# Designing a minibinder against a deltaproteobacterial cytoplasmic protein

A proline sits in a loop between two strands of our target, a cytoplasmic protein from unclassified Deltaproteobacteria. That loop and a neighbouring helical surface form the site for a 91-residue helical minibinder.

Target sequence: MMDEQPDNLEFKIDRSNLYSEESFSDLKTGTIKRLTPVKADGSMDKSRKTIFVGHTSILTPNGPLPIQNNIPAKDLQQAIKKFPEVMQLAMDQLIEEVKRYQEQEQGRIQKADSGLIIPGR

Starting binder: MSEEEEEEREREQNRRLKELFLLLLEILLNPDLRIMRRRGVSEEDIEEMEALYKELVEEIVESEDVQGTYQKAYERMEELYKRIMRRAERQ

Predicted structure:
């Protein structure tokens, strides 16, 4: 039996992969999260790089459809400049995922990493 | 960024939104049609659902407010599906 069995769930935070999160939002188009690596005591981990993640969503009758992607950037200003391009790539990837789901047929509806939820009958 | 470049980017985003919502509409339709056929819904009712779908596709393609247009399309398909299934229950 594999460790991923449903009856043996373990909620462990990975102490070696911890980040402090800051959110920067224009309250309209989206949000950029700056993930600063930290050690288990919360102090800065200078051995790892800061990560930027872009977030937006599309409103549907079934709720928001979240879209996110990593933004390869050195600072927030560069992340803001790259946000449109990066989110467009994420949109293209989502569209491709939906096309593959559609090709599988039989109405199996699966939540994608981008949060796609398509309720069937 | 020039106004022309910004307008072009907005048109590309709108096109992608239309593509996404057209895919979502088709994914909604196909299970409905399968259930309807299994339940013995009349050919006229199947054709009515397919005609509505075609109309809704055109409305989304021509829309300026893609999200609002899809919301209305979703509601119209749900309403027709429920009406068709109520007819089938009276058999």
């Amino acid at each position: 039996m594999m460790d991923e069995q449903p009856d043996n769930l373990e909620f462990k935070i990975d102490r070696s992969n911890l980040y402090s999160e800051e959110s920067f939002s224009d309250l309209k188009t989206g949000t950029i999260k700056r993930l600063t690596p930290v050690k288990a005591d919360g102090s800065m981990d200078k051995s790892r790089k800061t990560i930027f993640v872009g977030h937006t969503s599309i409103l549907t009758p079934n709720g928001p459809l979240p879209i996110q992607n990593n933004i390869p950037a050195k600072d927030l200003q560069q992340a803001i400049k790259k946000f449109p391009e990066v989110m467009q790539l994420a949109m293209d990837q989502l569209i491709e995922e939906v096309k593959r789901y559609q090709e599988q047929e039989q109405g199996r509806i699966q939540k994608a990493d981008s949060g796609l939820i398509i309720p069937g009958r | 960024m020039s106004e022309e470049e910004e307008e072009e980017r907005e048109r590309e985003q709108n096109r992608r939104l239309k593509e996404l919502f057209l895919l979502l509409l088709e994914i909604l339709l196909n299970p409905d049609l399968r259930i309807m056929r299994r339940r013995g819904v009349s050919e006229e009712d199947i054709e009515e659902m397919e005609a509505l779908y075609k109309e809704l596709v055109e409305e989304i393609v021509e829309s300026e407010d893609v999200q609002g247009t899809y919301q209305k399309a979703y509601e119209r398909m749900e309403e027709l599906y429920k009406r068709i299934m109520r007819r089938a229950e009276r058999q």

Every structure here is computed, and each swap's effect is inferred from the modelled interface, never measured.

The binder's first helix lies along the target from Pro84 to Gln102, while its third meets the loop at Pro61. Swaps always refer to the binder, and each mutant is compared with the template, the best design so far.

## R16Y+E26Q

Arg16 packs against target Gln88 and Met91 and forms a salt bridge with Asp92. Glu26 hydrogen-bonds to target Gln102. Which way does binding move with R16Y+E26Q?

Prediction: Sharply downward. No reliable complex emerges. Tyrosine cannot keep the salt bridge, and its ring may fit poorly, but either swap could be responsible.

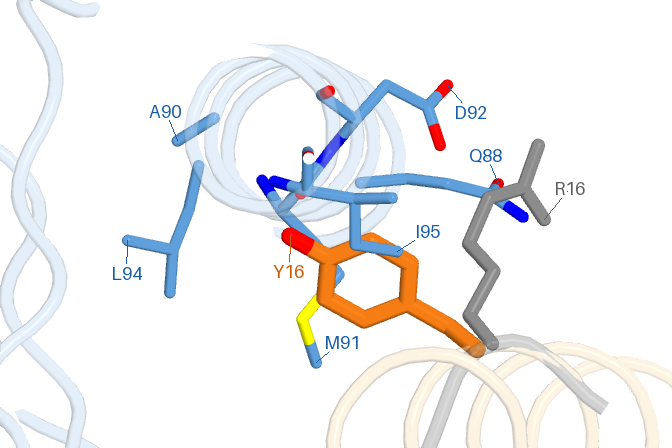
R16Y overlaid on the template's pose near Gln88, Met91 and Asp92, with the old side chain gray, the new one orange and target residues blue. Only one of the repeated predictions is pictured each time, with dashes for its possible hydrogen bonds; the discussion ignores those that don't recur across predictions.

## Y74M

Tyr74 rests against target Pro61 and hydrogen-bonds to Asn62. Suppose Y74M were present: would this be a poorer binder?

Prediction: Yes, much poorer. This swap alone leaves the binder without a convincing placement. Aromatic rings stack well on proline, and methionine has neither ring nor hydroxyl, so it probably weakens both contacts.

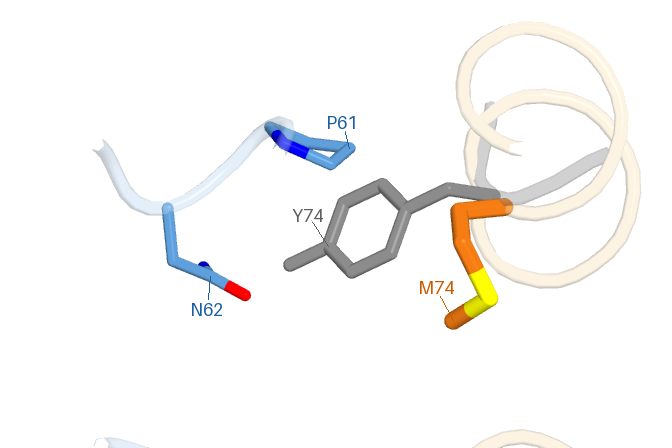
Y74M overlaid on the template's pose beside target Pro61 and Asn62.

## R16Y+L17Y+Y81E

Arg16 pairs with target Asp92, Leu17 packs against Ile58 and Met91, and Tyr81 touches Arg121. Will the target be held less tightly after R16Y+L17Y+Y81E?

Prediction: Yes, far less tightly. The docking becomes uncertain. Adjacent tyrosines may crowd the surface around target Met91, though we cannot separate their effects from that of Glu81.

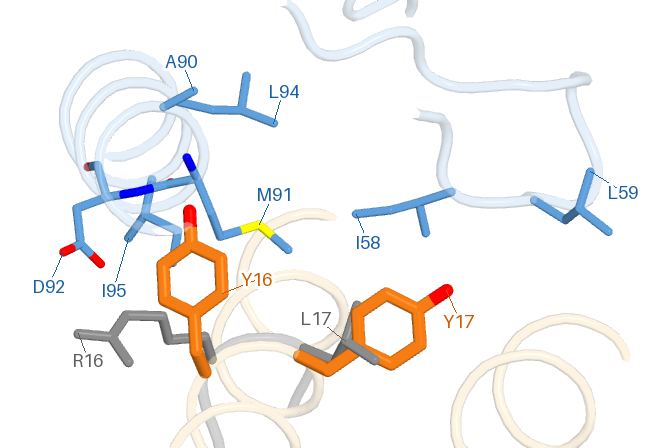
R16Y+L17Y overlaid on the template's pose near target Ile58, Met91 and Asp92.

## R16Y+E78W

Arg16 lies against target Gln88, Met91 and Asp92, while Glu78 only grazes Arg121. Would ordering R16Y+E78W give us a better binder?

Prediction: No, a much worse one, with no dependable pose. Tyr16 is the common suspect in three mutants, although it has never been tested alone.

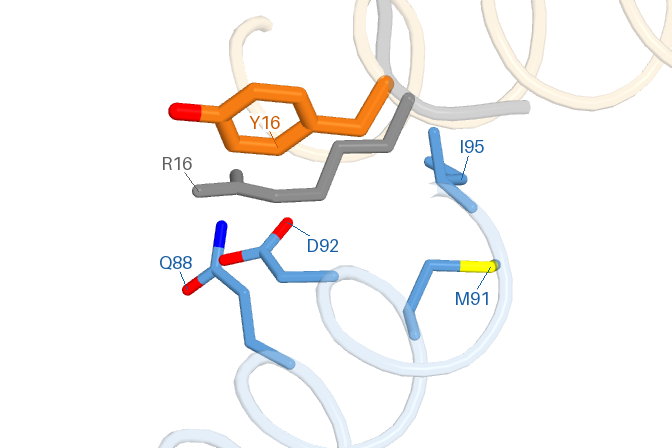
R16Y overlaid on the template's pose near target Gln88, Met91, Asp92 and Ile95.

## R34F+I35M+Y74H

Arg34 and Ile35 have no consistent target partners, whereas Tyr74 engages Pro61 and Asn62. Where does R34F+I35M+Y74H stand relative to the template?

Prediction: Far behind. The complex is poorly defined. Histidine keeps a ring but is smaller and more polar than tyrosine. Given Y74M, it is the likeliest cause, without the other swaps being cleared.

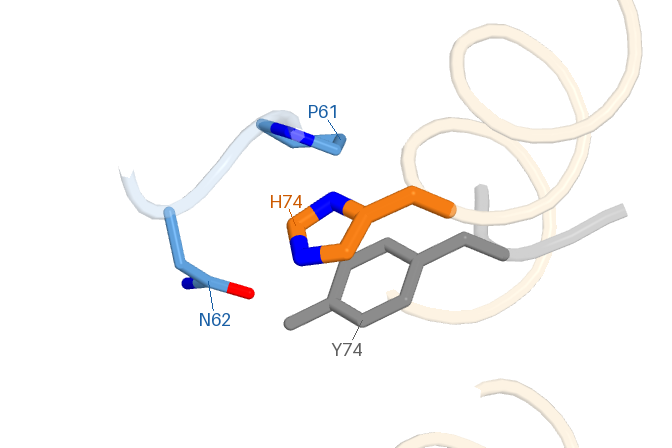
Y74H beside target Pro61 and Asn62.

## L20I+Q67G

Leu20 packs against target Leu94 and Ile95, and Gln67 brushes Ile58 and Leu59. Can we order L20I+Q67G without worrying about losing binding?

Prediction: No, binding likely drops steeply. No trustworthy arrangement is found. Isoleucine branches nearer the backbone, which may spoil the hydrophobic fit, and glycine could loosen the third helix.

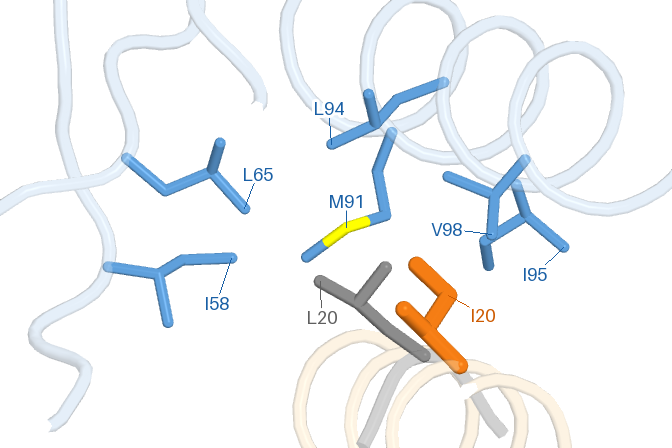
L20I overlaid on the template's pose among target Ile58, Leu65, Met91, Leu94, Ile95 and Val98.

## R16Q

Arg16 reaches across target Gln88 and Met91 to its salt bridge with Asp92. In which direction does R16Q take binding?

Prediction: Upward, and this mutant becomes the template. Gln16 hydrogen-bonds to target Asp92 and the backbone of Gln88, and packs against Met91 and Ile95. The binder shifts: its Arg9 backbone bonds to target Gln88, its Glu12 approaches the like-charged Asp92, and its Leu17 leaves Met91.

So the salt bridge is dispensable. A slim amide that both donates and accepts hydrogen bonds seems to fit better than arginine or tyrosine.

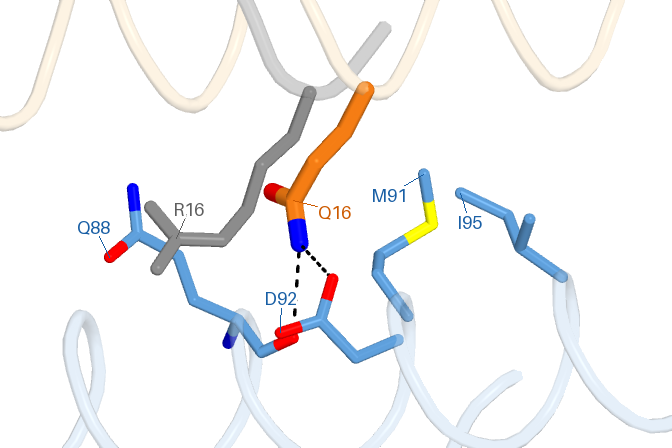
R16Q among target Gln88, Met91, Asp92 and Ile95.

## R9V+L20H

Arg9 packs against target Pro84 and bonds through its backbone to Gln88. Leu20 contacts target Leu94. Would R9V+L20H make this a poorer binder?

Prediction: Yes, far poorer, with no settled binding position. Polar histidine probably suits this greasy patch badly, and short valine may also struggle to reach target Pro84.

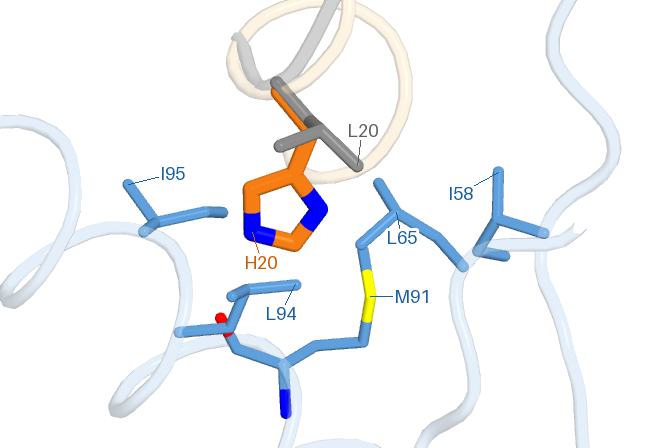
L20H overlaid on the template's pose near target Ile58, Leu65, Met91, Leu94 and Ile95.

## Q67A

In the present template, Gln67 hydrogen-bonds to the backbone of target Leu59. Will the target be bound less tightly after Q67A?

Prediction: Yes, much less tightly. Ala67 makes no lasting contact. A methyl group cannot replace the amide, so that bond probably helps hold the third helix against the target's strand.

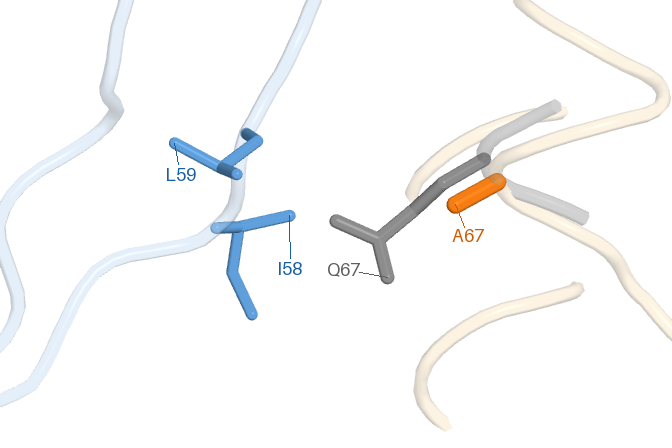
Q67A beside target Ile58 and Leu59.

## R9Q+E19D+F21W

Arg9 contacts target Pro84 and Gln88. Glu19 packs against Ile95 and forms a salt bridge with Lys99, while Phe21 lies on Ile58 and Thr60. Would ordering R9Q+E19D+F21W give us a better binder?

Prediction: No, a far worse one. The model cannot place it with confidence. Aspartate keeps the charge but shortens the reach, and tryptophan may be too bulky; none of the swaps is isolated.

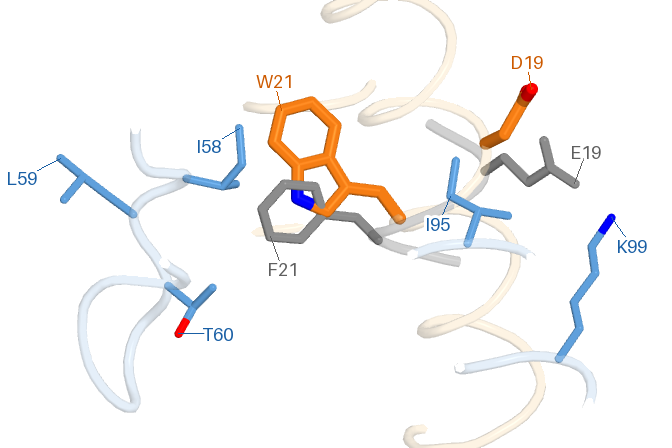
E19D+F21W overlaid on the template's pose near target Ile58, Thr60, Ile95 and Lys99.

## R9H+Q13T

Arg9 sits against target Pro84 with its backbone bonded to Gln88, which the binder's Gln13 scarcely reaches. Where does R9H+Q13T stand against the template?

Prediction: Ahead, so both swaps join Gln16 in the template. His9 preserves the arginine's contacts, Thr13 hydrogen-bonds to target Gln88, and Leu17 regains target Met91. Threonine's hydroxyl and a ring against proline are both plausible contributors, so they share the credit.

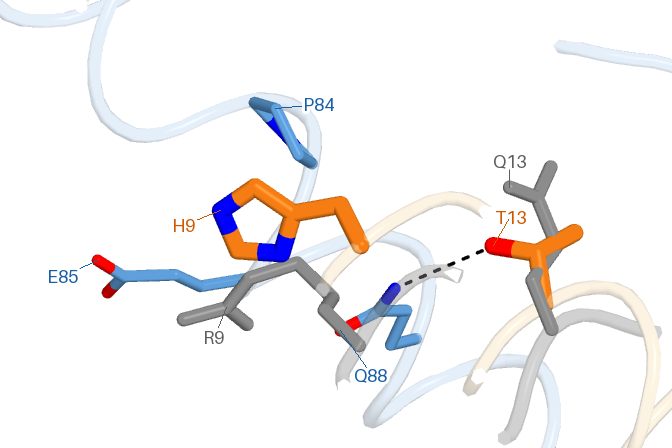
R9H+Q13T beside target Pro84, Glu85 and Gln88.

## E19K

Glu19 lies on target Ile95 and pairs with Lys99. Can we order E19K without fear of losing binding?

Prediction: No, expect a large loss. The pose moves, and Lys19 finds no stable partner. Reversing the charge presumably turns attraction to target Lys99 into repulsion. Together with the Asp19 mutant, this suggests that charge matters and length may too.

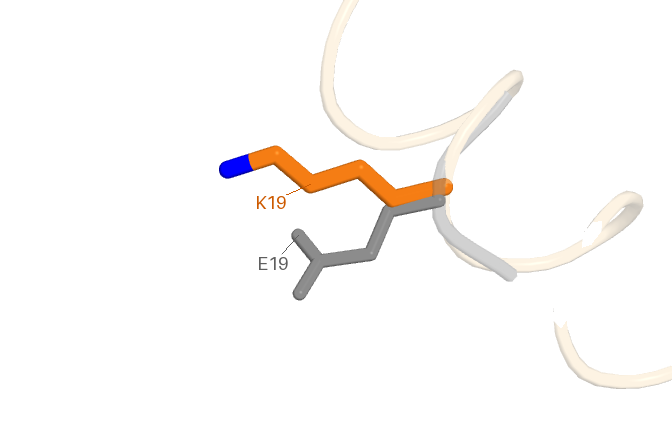
E19K with the old binder overlaid on the new pose, where no target residue is close enough to draw.

## H9S+L23Q

His9 meets target Pro84 and Gln88, and Leu23 packs against Val98 and Lys99. Which way does binding go with H9S+L23Q?

Prediction: Steeply downward. No credible pose remains. Serine offers little packing surface, and glutamine puts a polar group beside the target's valine. Either could account for the loss.

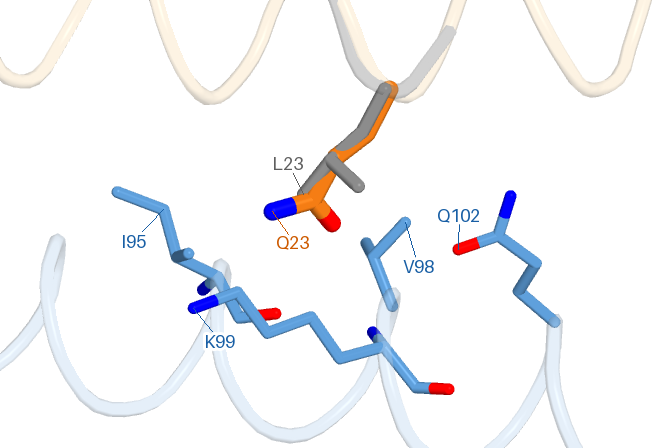
L23Q overlaid on the template's pose near target Ile95, Val98, Lys99 and Gln102.

## M1L+I35V

Met1 skims target Lys81 and Pro84, and Ile35 just reaches Gln110. Suppose M1L+I35V were present: would the binder be poorer?

Prediction: No, about as good as before, and the template stays. Leu1 skims the same residues, while Val35 grazes target Gly120. These conservative swaps at the fringe apparently have little to disturb.

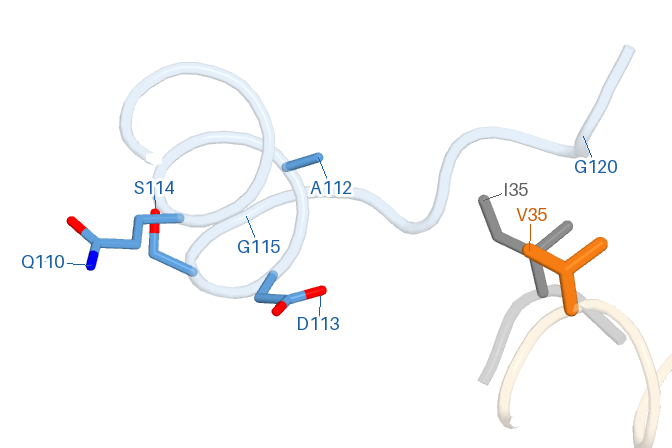
I35V near target Gln110, Ala112, Asp113 and Gly120.

## E12D+L17I+E26W

Glu12 packs against target Gln88, close to the like-charged Asp92. Leu17 contacts Ile58 and Met91, and Glu26 now only brushes Gln102. Will the target be held less tightly after E12D+L17I+E26W?

Prediction: Yes, far less tightly. The placement is unreliable. Aspartate retains the unfavorable charge, isoleucine reshapes a hydrophobic contact and tryptophan adds bulk, but we cannot tell which matters most.

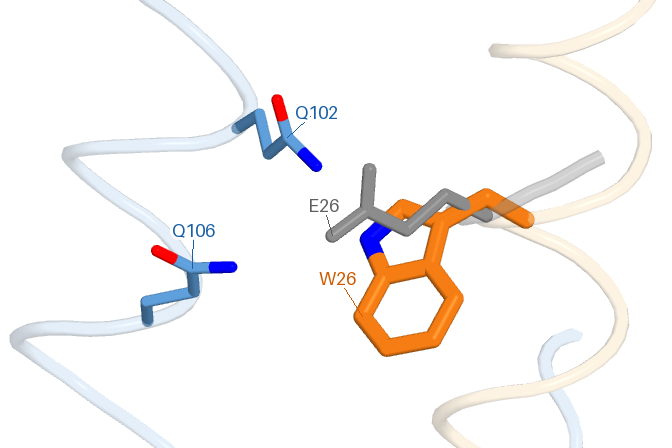
E26W overlaid on the template's pose beside target Gln102 and Gln106.

## E12K+E26K+P31R

Glu12 touches target Gln88 near Asp92, Glu26 grazes Gln102, and Pro31 has no regular partner. Would ordering E12K+E26K+P31R give us a better binder?

Prediction: Yes, a better one, and all three swaps enter the template. Lys12 keeps target Gln88 and forms a salt bridge with Asp92. Lys26 packs against Gln102, while Arg31 makes no persistent contact. As the pose shifts, Leu20 loses target Ile58 and Phe21 loses Thr60.

Turning repulsion into attraction at position 12 is an appealing explanation, although no mutant tests it alone.

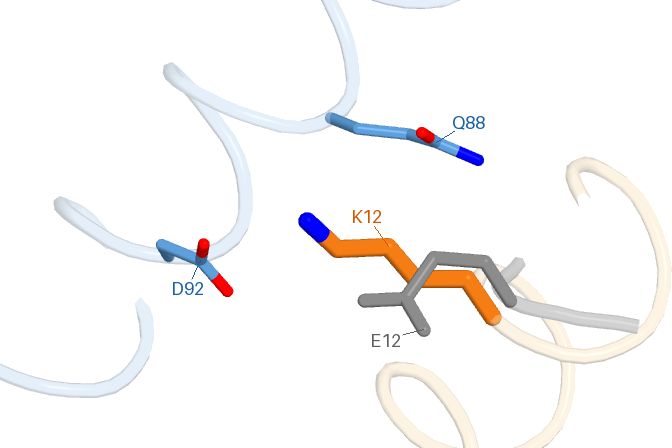
E12K beside target Gln88 and Asp92.

## E10R+Q71M

Glu10 has no steady partner, and Gln71 packs against target Pro61. Where does E10R+Q71M stand relative to the template?

Prediction: About level, so neither swap is kept. Arg10 remains unengaged, and Met71 packs against target Thr60 as well as Pro61. The extra contact brings no evident gain.

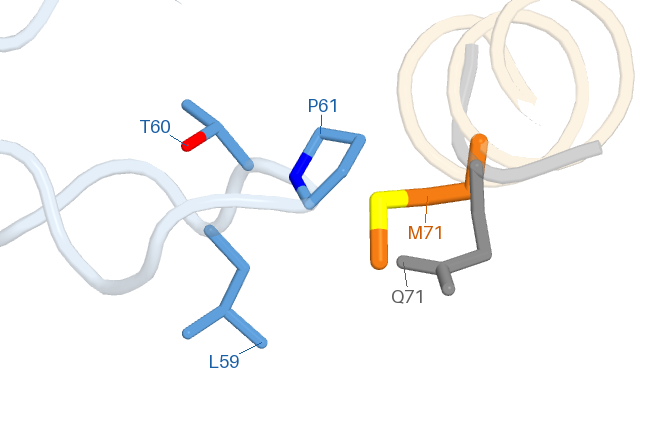
Q71M beside target Leu59, Thr60 and Pro61.

## What this target wants

The best design carries R9H+E12K+Q13T+R16Q+E26K+P31R. Its modelled interface is confident, and it is predicted to bind far better than the starting binder.

Final binder: MSEEEEEEHERKTNRQLKELFLLLLKILLNRDLRIMRRRGVSEEDIEEMEALYKELVEEIVESEDVQGTYQKAYERMEELYKRIMRRAERQ

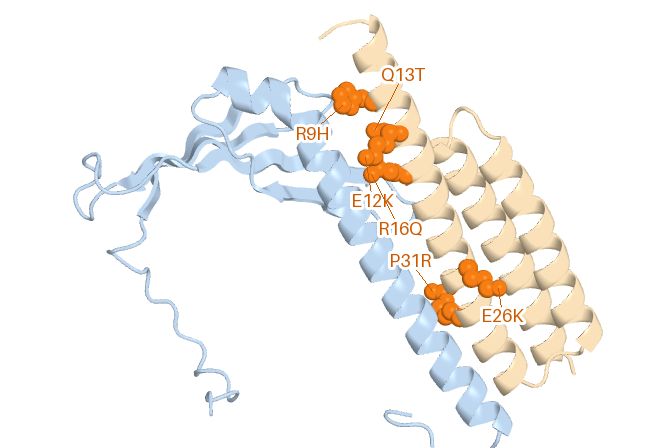
The final complex, with the target pale blue, the binder pale orange and side chains that differ from the start as orange spheres.

Around target Gln88 and Asp92, the predictions favor well-matched polar side chains. Glutamine at binder position 16 has the clearest support. His9 against Pro84, Thr13 bonded to Gln88 and Lys12 opposite Asp92 come from combined swaps.

Farther along, they favor keeping the binder's Leu17, Leu20, Phe21 and Leu23 on the hydrophobic surface of target Ile58, Met91, Leu94, Ile95 and Val98, though these were only changed alongside other positions. Binder position 19 needs an acid, preferably glutamate, facing target Lys99, and Lys26 and Ile27 cover target Gln102.

At the strand and loop, they favor the binder's Gln67 for its bond to the Leu59 backbone and Tyr74 for Pro61 and Asn62, with Tyr70 and Gln71 also packing on the proline. Binder positions 1, 10, 35 and 71 appear more forgiving.

The predictions argue against a positive charge at 19 and against giving up the amide at 67 or the tyrosine at 74. More tentatively, they discourage tyrosine at 16 and polar, bulkier or differently branched replacements in the hydrophobic patch.